Sequence variants of a minibinder against the molybdopterin synthase catalytic subunit

Target sequence: MTDIVELSNEKLNVEDVSKSVTLPNCGAVSLFIGTTRDHFDGKEVLSLQYEAYHTMAKKKMFEICQDIRNKWNVGKIALVHRLGEVPVAEASVIIAISSEHRKESLEAVQYAINTLKAVVPIWKKELYRNSSPEWKENTEYFWKKEGCCNFKML

Starting binder, 67 residues: EKARLREEINAVFDRMEREHPENRAAIEKLRRVYGEVSSAEDLRHLLSALRVLARMMAAPGGTVTPQ

Folding the sequences together gives this model.
Amino acid sequence: MTDIVELSNEKLNVEDVSKSVTLPNCGAVSLFIGTTRDHFDGKEVLSLQYEAYHTMAKKKMFEICQDIRNKWNVGKIALVHRLGEVPVAEASVIIAISSEHRKESLEAVQYAINTLKAVVPIWKKELYRNSSPEWKENTEYFWKKEGCCNFKML
Amino acid sequence: EKARLREEINAVFDRMEREHPENRAAIEKLRRVYGEVSSAEDLRHLLSALRVLARMMAAPGGTVTPQ
Repeated sequence: MTDIVELSNEKLNVEDVSKSVTLPNCGAVSLFIGTTRDHFDGKEVLSLQYEAYHTMAKKKMFEICQDIRNKWNVGKIALVHRLGEVPVAEASVIIAISSEHRKESLEAVQYAINTLKAVVPIWKKELYRNSSPEWKENTEYFWKKEGCCNFKML
Repeated sequence: EKARLREEINAVFDRMEREHPENRAAIEKLRRVYGEVSSAEDLRHLLSALRVLARMMAAPGGTVTPQ
């Protein structure tokens, strides 16, 4: 049984992630979906920019899966985080965990998101309405040049 | 190679802390991760992540914070 850990530059699909952890012997799938809000500090937010230390972020995310299995009897675990620009109302993170009964997966999802925010090296920055076009173009170039968010290898 | 990588990594950390004190939480999180890294391969990946973080801090927009 393989847990799913993904850092993706593509739009996340909640249905696909939920299906990826669905098992015939599990009667519950619990989800956490983090989305971009349209405001911060009284300013209109257009999007959030996410960046990560890719190899360490994946390592820490797999360790969270191990910690969960040491604490709860769960079916499958999916930890999926989007990198790059995440527009308002789109998901930046999806956590999905299956379990025989709801208690295990509900508790495990809460642990997963709290621990992810505490230990996983992912950063965010608000992009406001008057953000420079130069910033957006440089971010796309930087990603391609360094290859740090290449998720095909996951 | 490791000594050269550590020298460059330390310089980027010092510059970020000096130039972007408002982003201390993000910098400190990566410094903790730096303490766990020892191989040349891992140091190269850390330096790449540092460069990404530094560019993120230099660009317009809000404060860079941990997720």

The site on this catalytic subunit centres on two strands, Gln49 to Ala52 and Ile122 to Tyr128, bordered by helices and the loop residues Tyr53, Val120 and Pro121. The binder meets it with helices 2 and 3 and a C-terminal tail. All structures and mutation effects here are computed rather than measured. Each candidate is built from, and compared with, the incumbent, the best design so far.

Does p.Met56His make the binder bind better? Prediction: No, it binds far worse. In helix 3, binder Met56 lies against target Gln49, Glu51 and Trp123 through Lys125. The candidate has no reliable pose, perhaps because a polar ring cannot follow this surface as flexible methionine does.

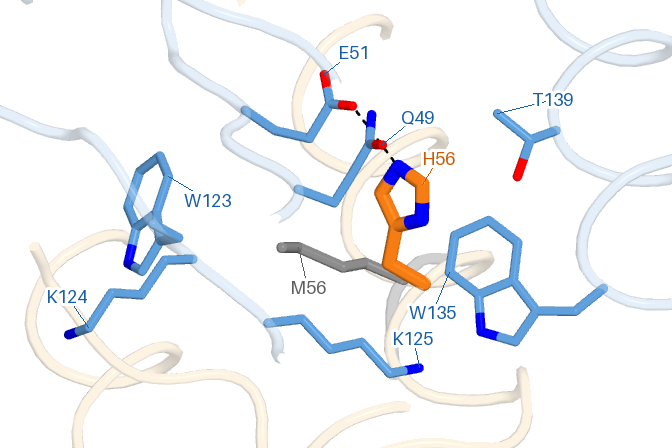
Binder p.Met56His near target Glu51, Trp123 and Lys125, with the old side chain gray, the new orange and target residues blue. Each close-up shows one of several predicted models, with close polar atoms joined by dashes; the description keeps to bonds found in a majority of the models.

Would a candidate with p.Leu46Tyr and p.Gly62Ile bind less well than the incumbent? Prediction: Yes, far less well. Binder Leu46 touches target Tyr53, while tail Gly62 pairs with the backbone of target Glu126. The candidate cannot be placed confidently. Either added bulk or the loss of glycine's backbone freedom could be responsible.

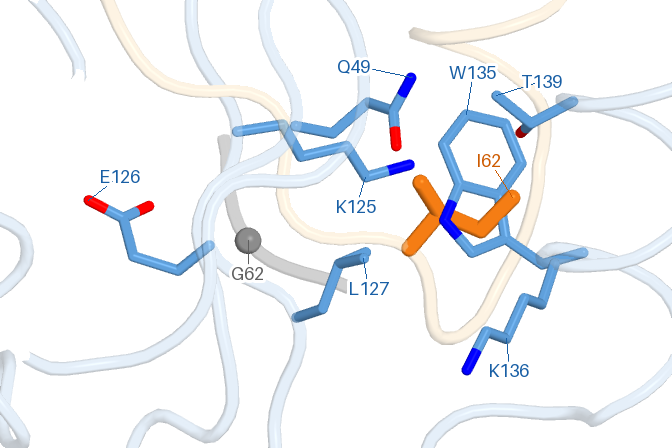
Binder p.Gly62Ile, overlaid on the earlier pose, near target Lys125 and Glu126.

Were the binder to carry p.Ala26Gln, how would it fare? Prediction: Likely far worse than the incumbent. Binder Ala26, in helix 2, rests against target Trp123 and hydrogen-bonds to it through its backbone. Glutamine leaves the pose uncertain, suggesting little room for a longer side chain.

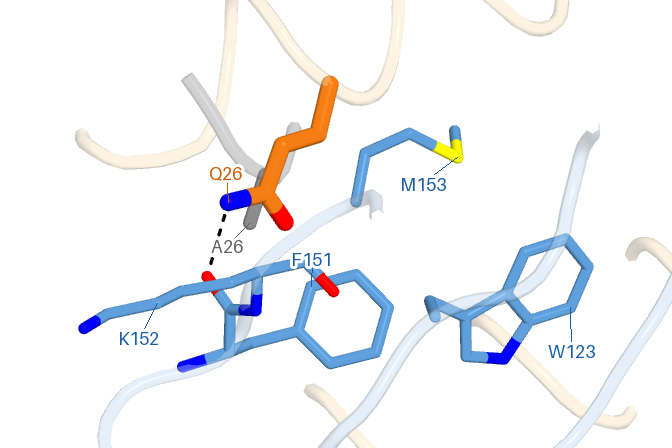
Binder p.Ala26Gln near target Trp123 and Phe151.

Imagine the incumbent with only p.Thr65Gln added: how would its affinity compare? Prediction: Roughly unchanged, so the incumbent stays. This tail residue trades a side-chain hydrogen bond to target Lys124 for packing, and binder Pro66 loses its bond to that lysine. The backbone pairing at binder position 65 survives and may matter more.

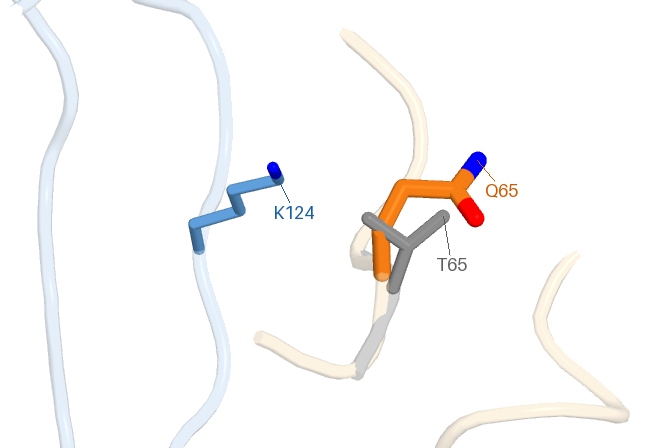
Binder p.Thr65Gln beside target Lys124.

Is it true, as a colleague thinks, that p.Val33Ser with p.Arg55Asn weakens binding? Prediction: Yes, greatly. Binder Val33 sits among target Tyr53, Met56 and Pro121, whereas binder Arg55 only grazes target Phe142. No dependable pose emerges. Polar serine in a hydrophobic patch is a plausible cause, though neither mutation is tested alone.

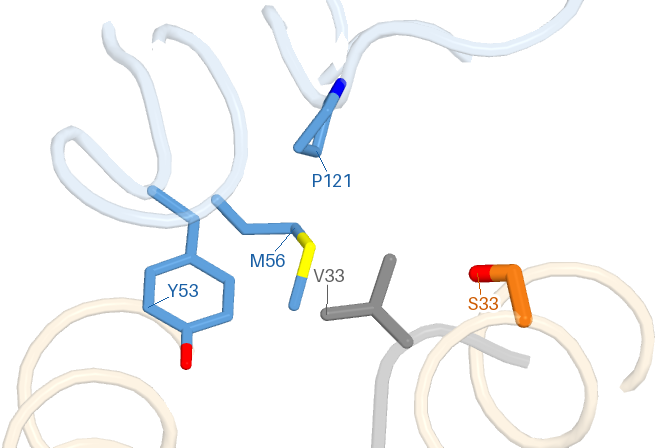
Binder p.Val33Ser near target Tyr53, Met56 and Pro121.

Does p.Lys29Phe improve binding? Prediction: Yes, binding goes up, and this candidate becomes the incumbent. In helix 2, binder Lys29 hydrogen-bonds to the target backbone at Lys117 and Val120 and touches Val119 and Val120. Phenylalanine gives up those bonds, keeps both valines and adds target Pro121 and Trp123. This nonpolar patch appears to suit a hydrophobic ring, although binder Ala26 loses its packing against target Trp123, and binder Val33 against target Met56.

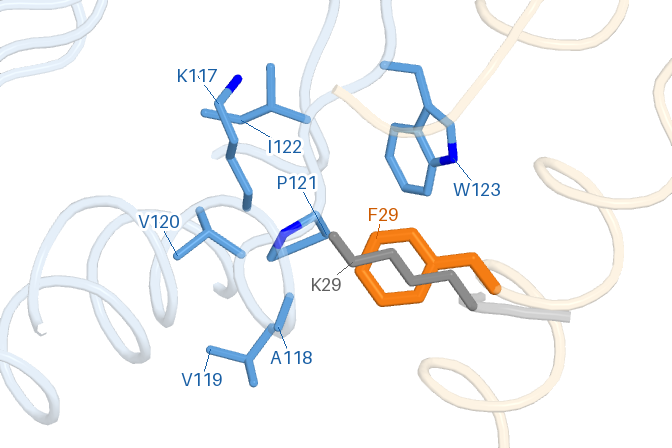
Binder p.Lys29Phe near target Val119, Val120, Pro121 and Trp123.

Would the p.Val52Leu candidate bind less well than the incumbent? Prediction: Yes, far less well. Both side chains reach from helix 3 to target Glu51, and the only loss is binder Pro66's contact with target Trp123. The contacts do not explain so large a drop.

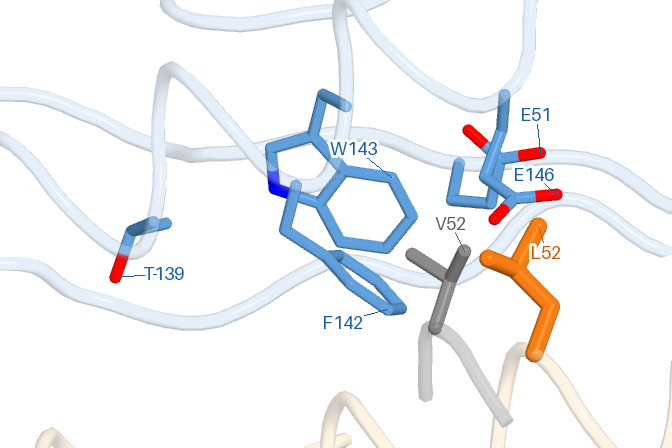
Binder p.Val52Leu near target Glu51 and Phe142.

Were the binder to carry p.Arg55Tyr, how would it fare? Prediction: Likely on par with the incumbent, which stays. This helix 3 position moves from target Phe142 to Trp135 and Asn138. Binder Val52 picks up target Phe142, and binder Val33 regains target Met56. The exchange seems to bring no net benefit.

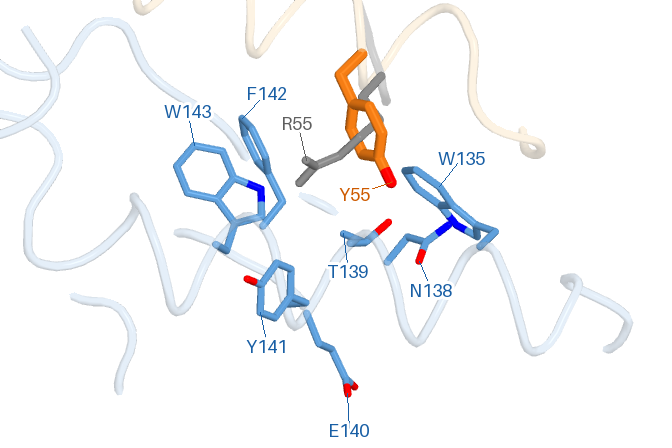
Binder p.Arg55Tyr near target Trp135, Asn138 and Phe142.

Imagine a candidate differing only by p.Val64Ala and p.Gln67Tyr: how would its affinity compare? Prediction: Much lower than the incumbent's. Binder Val64 lies against target Trp123 and Lys125, and binder Gln67 hydrogen-bonds to target His81, Lys117 and Ile122. Without a trustworthy pose, lost packing from alanine and crowding from tyrosine both remain possible.

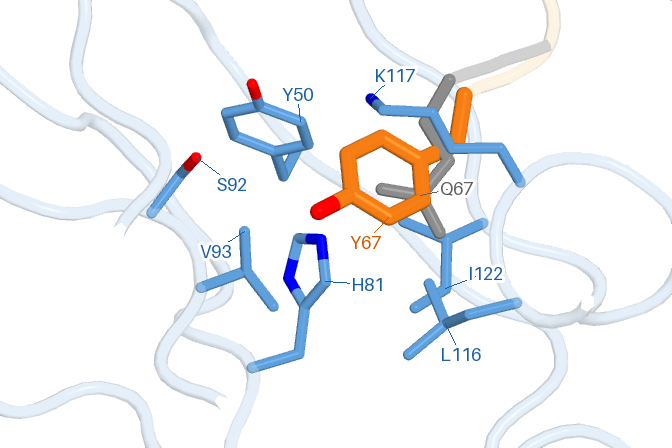
Binder p.Gln67Tyr, overlaid on the earlier pose, near target His81 and Ile122.

Is a colleague correct that p.Arg15Tyr with p.Gln67Ile binds more poorly? Prediction: No, it binds more strongly, and both mutations are carried forward. In helix 1, binder Tyr15 reaches target Phe142, where arginine has no steady partner. Binder Ile67 gives up target His81 but keeps its backbone bonds and nestles among target Tyr50, Leu116, Ile122, Trp123 and Lys124. Binder Phe29 meanwhile loses target Trp123. Hydrophobic burial plausibly helps, but neither mutation can be credited alone.

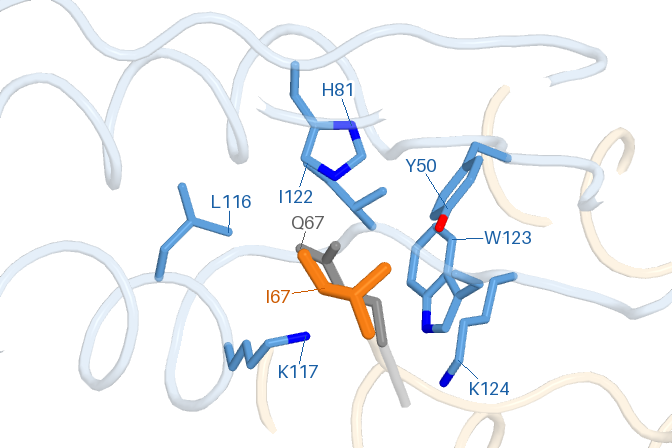
Binder p.Gln67Ile near target Tyr50, His81, Leu116 and Ile122.

Does p.Met56Val make the binder bind better? Prediction: No, it binds worse. Valine keeps target Glu51 and Lys125 but loses Gln49 and Lys124. Together with the histidine result, this suggests that lying across both target strands takes length and flexibility.

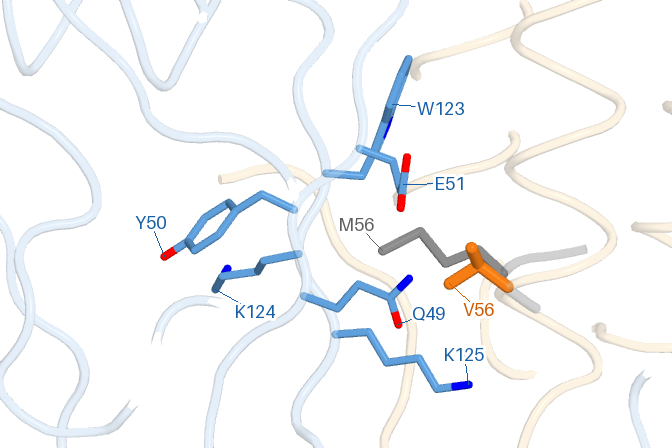
Binder p.Met56Val near target Gln49, Glu51, Lys124 and Lys125.

Would the p.Phe29Arg candidate bind less well than the incumbent? Prediction: Yes, far less well. Arginine hydrogen-bonds to the target backbone at Lys117, Ala118 and Val120, but loses the ring's packing against Val119, Val120 and Pro121. Such bonds compete with water and apparently cannot repay the lost hydrophobic contact.

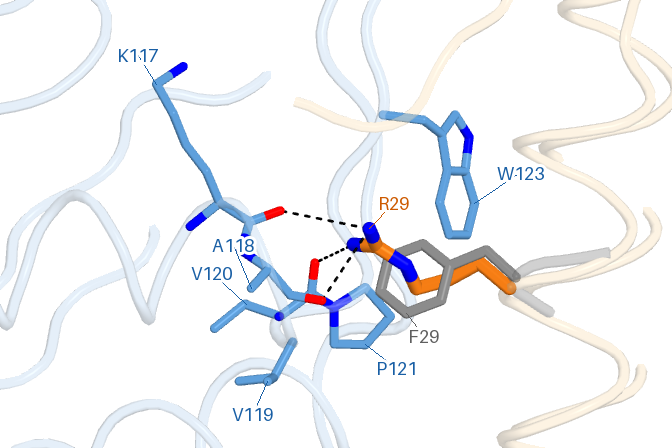
Binder p.Phe29Arg near target Lys117 through Pro121.

Were the binder to carry p.Glu19Ile and p.Thr63Ala, how would it fare? Prediction: Likely far worse. Binder position 19, in helix 1, has no lasting target contact either way, and tail position 63 only brushes target Lys124 through Glu126 before and after. Contacts are even gained elsewhere, leaving the result unexplained.

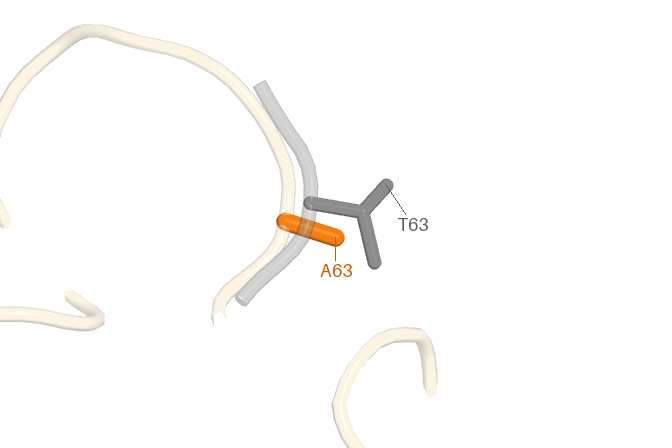
Binder p.Thr63Ala, with no target residue close enough to draw.

Imagine the incumbent with p.Arg18Gln and p.Phe29Lys: how would its affinity compare? Prediction: Much lower. Neither residue at binder position 18 steadily contacts the target. Binder Lys29 restores its bonds to the target backbone but sheds packing against Val120 and Pro121. That fits the earlier results at position 29, although p.Arg18Gln may contribute.

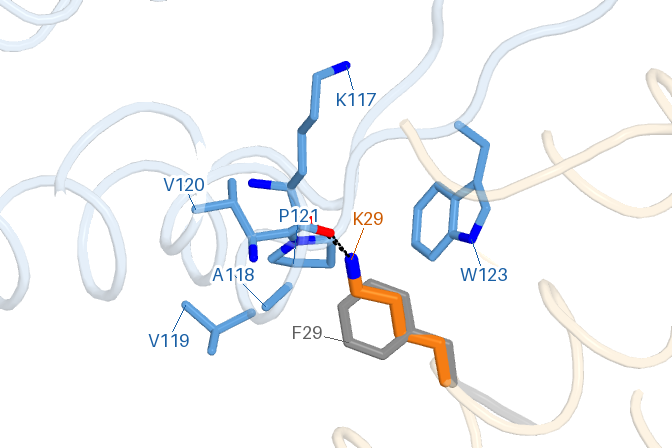
Binder p.Phe29Lys near target Lys117, Val120 and Pro121.

Is it true, as a colleague suspects, that p.Leu30Met weakens binding? Prediction: No, it binds more strongly and becomes the incumbent. In helix 2, binder Leu30 touches only target Trp123, while methionine also reaches target Tyr53. Its flexible chain and polarizable sulfur probably suit the space between these aromatic rings.

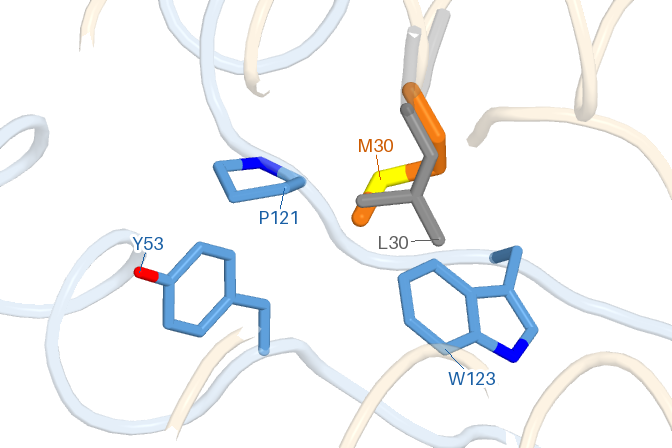
Binder p.Leu30Met near target Tyr53, Pro121 and Trp123.

Does p.Met30Phe improve binding? Prediction: No, it binds worse. The ring keeps target Tyr53 and Trp123 and adds Pro121. Despite further gains nearby, binder Val33 loses target Met56, and the binder's own Met56 loses packing against target Lys124 and Lys125. A rigid ring may shift the helices at the expense of other contacts.

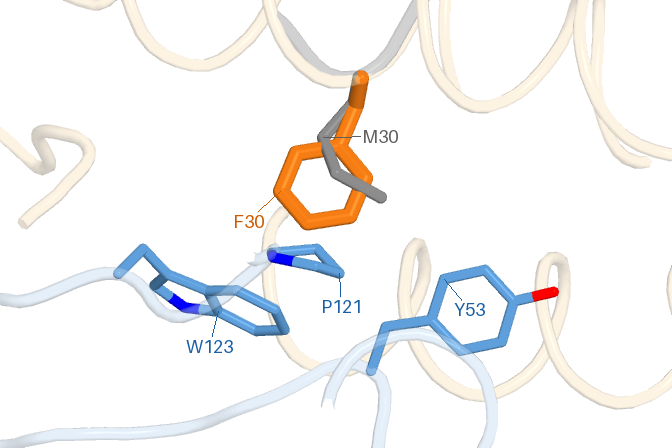
Binder p.Met30Phe near target Tyr53, Pro121 and Trp123, with the old binder overlaid on the new pose.

Would the p.Leu53Phe candidate bind less well than the incumbent? Prediction: Yes, far less well. In helix 3, binder Leu53 touches target Trp123, and phenylalanine adds target Glu51, Ala52 and Tyr53. However, binder Met30 loses target Tyr53, and binder Met56 loses target Trp123. The larger side chain seems to displace useful neighbours.

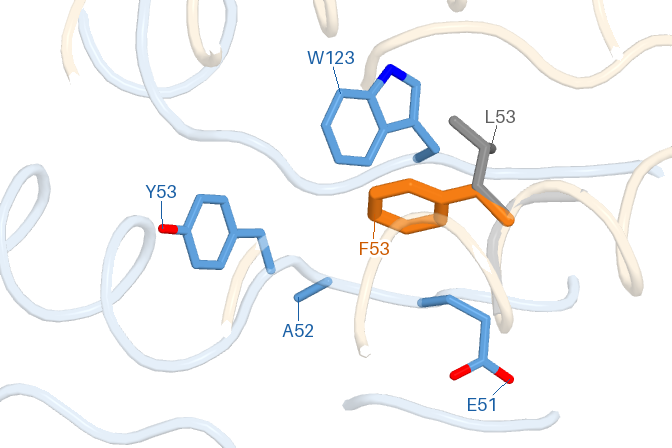
Binder p.Leu53Phe near target Glu51, Tyr53 and Trp123, with the old binder overlaid on the new pose.

The best design carries p.Arg15Tyr, p.Lys29Phe, p.Leu30Met and p.Gln67Ile. It is predicted to bind far better than the start, with a confidently modelled interface.

Final sequence: EKARLREEINAVFDYMEREHPENRAAIEFMRRVYGEVSSAEDLRHLLSALRVLARMMAAPGGTVTPI

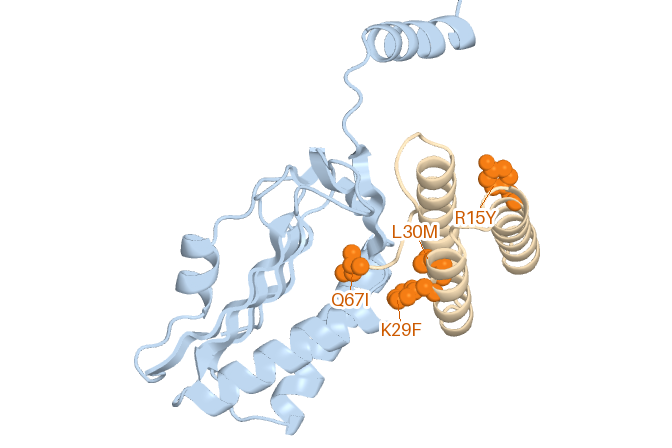
The final complex, target pale blue and binder pale orange, with side chains that differ from the start as orange spheres.

The predictions favor closely fitted hydrophobic cover over target Tyr53, Trp123 and Val119 through Pro121. On binder helix 2, that means small Ala26, aromatic Phe29, flexible Met30 and probably nonpolar Val33. On helix 3, they favor Val52 and Leu53 over larger replacements, with Met56 spanning the target strands. The favored tail keeps backbone pairing through binder Gly62, Thr65 and Ile67, although Ile67's benefit is seen only alongside binder Tyr15.

Binder positions 55 and 65 tolerate tyrosine and glutamine, respectively. The predictions argue against positive charge at binder position 29, a short or polar residue at 56, a rigid ring at 30 and extra bulk at 26, 52 or 53, even where it adds contacts.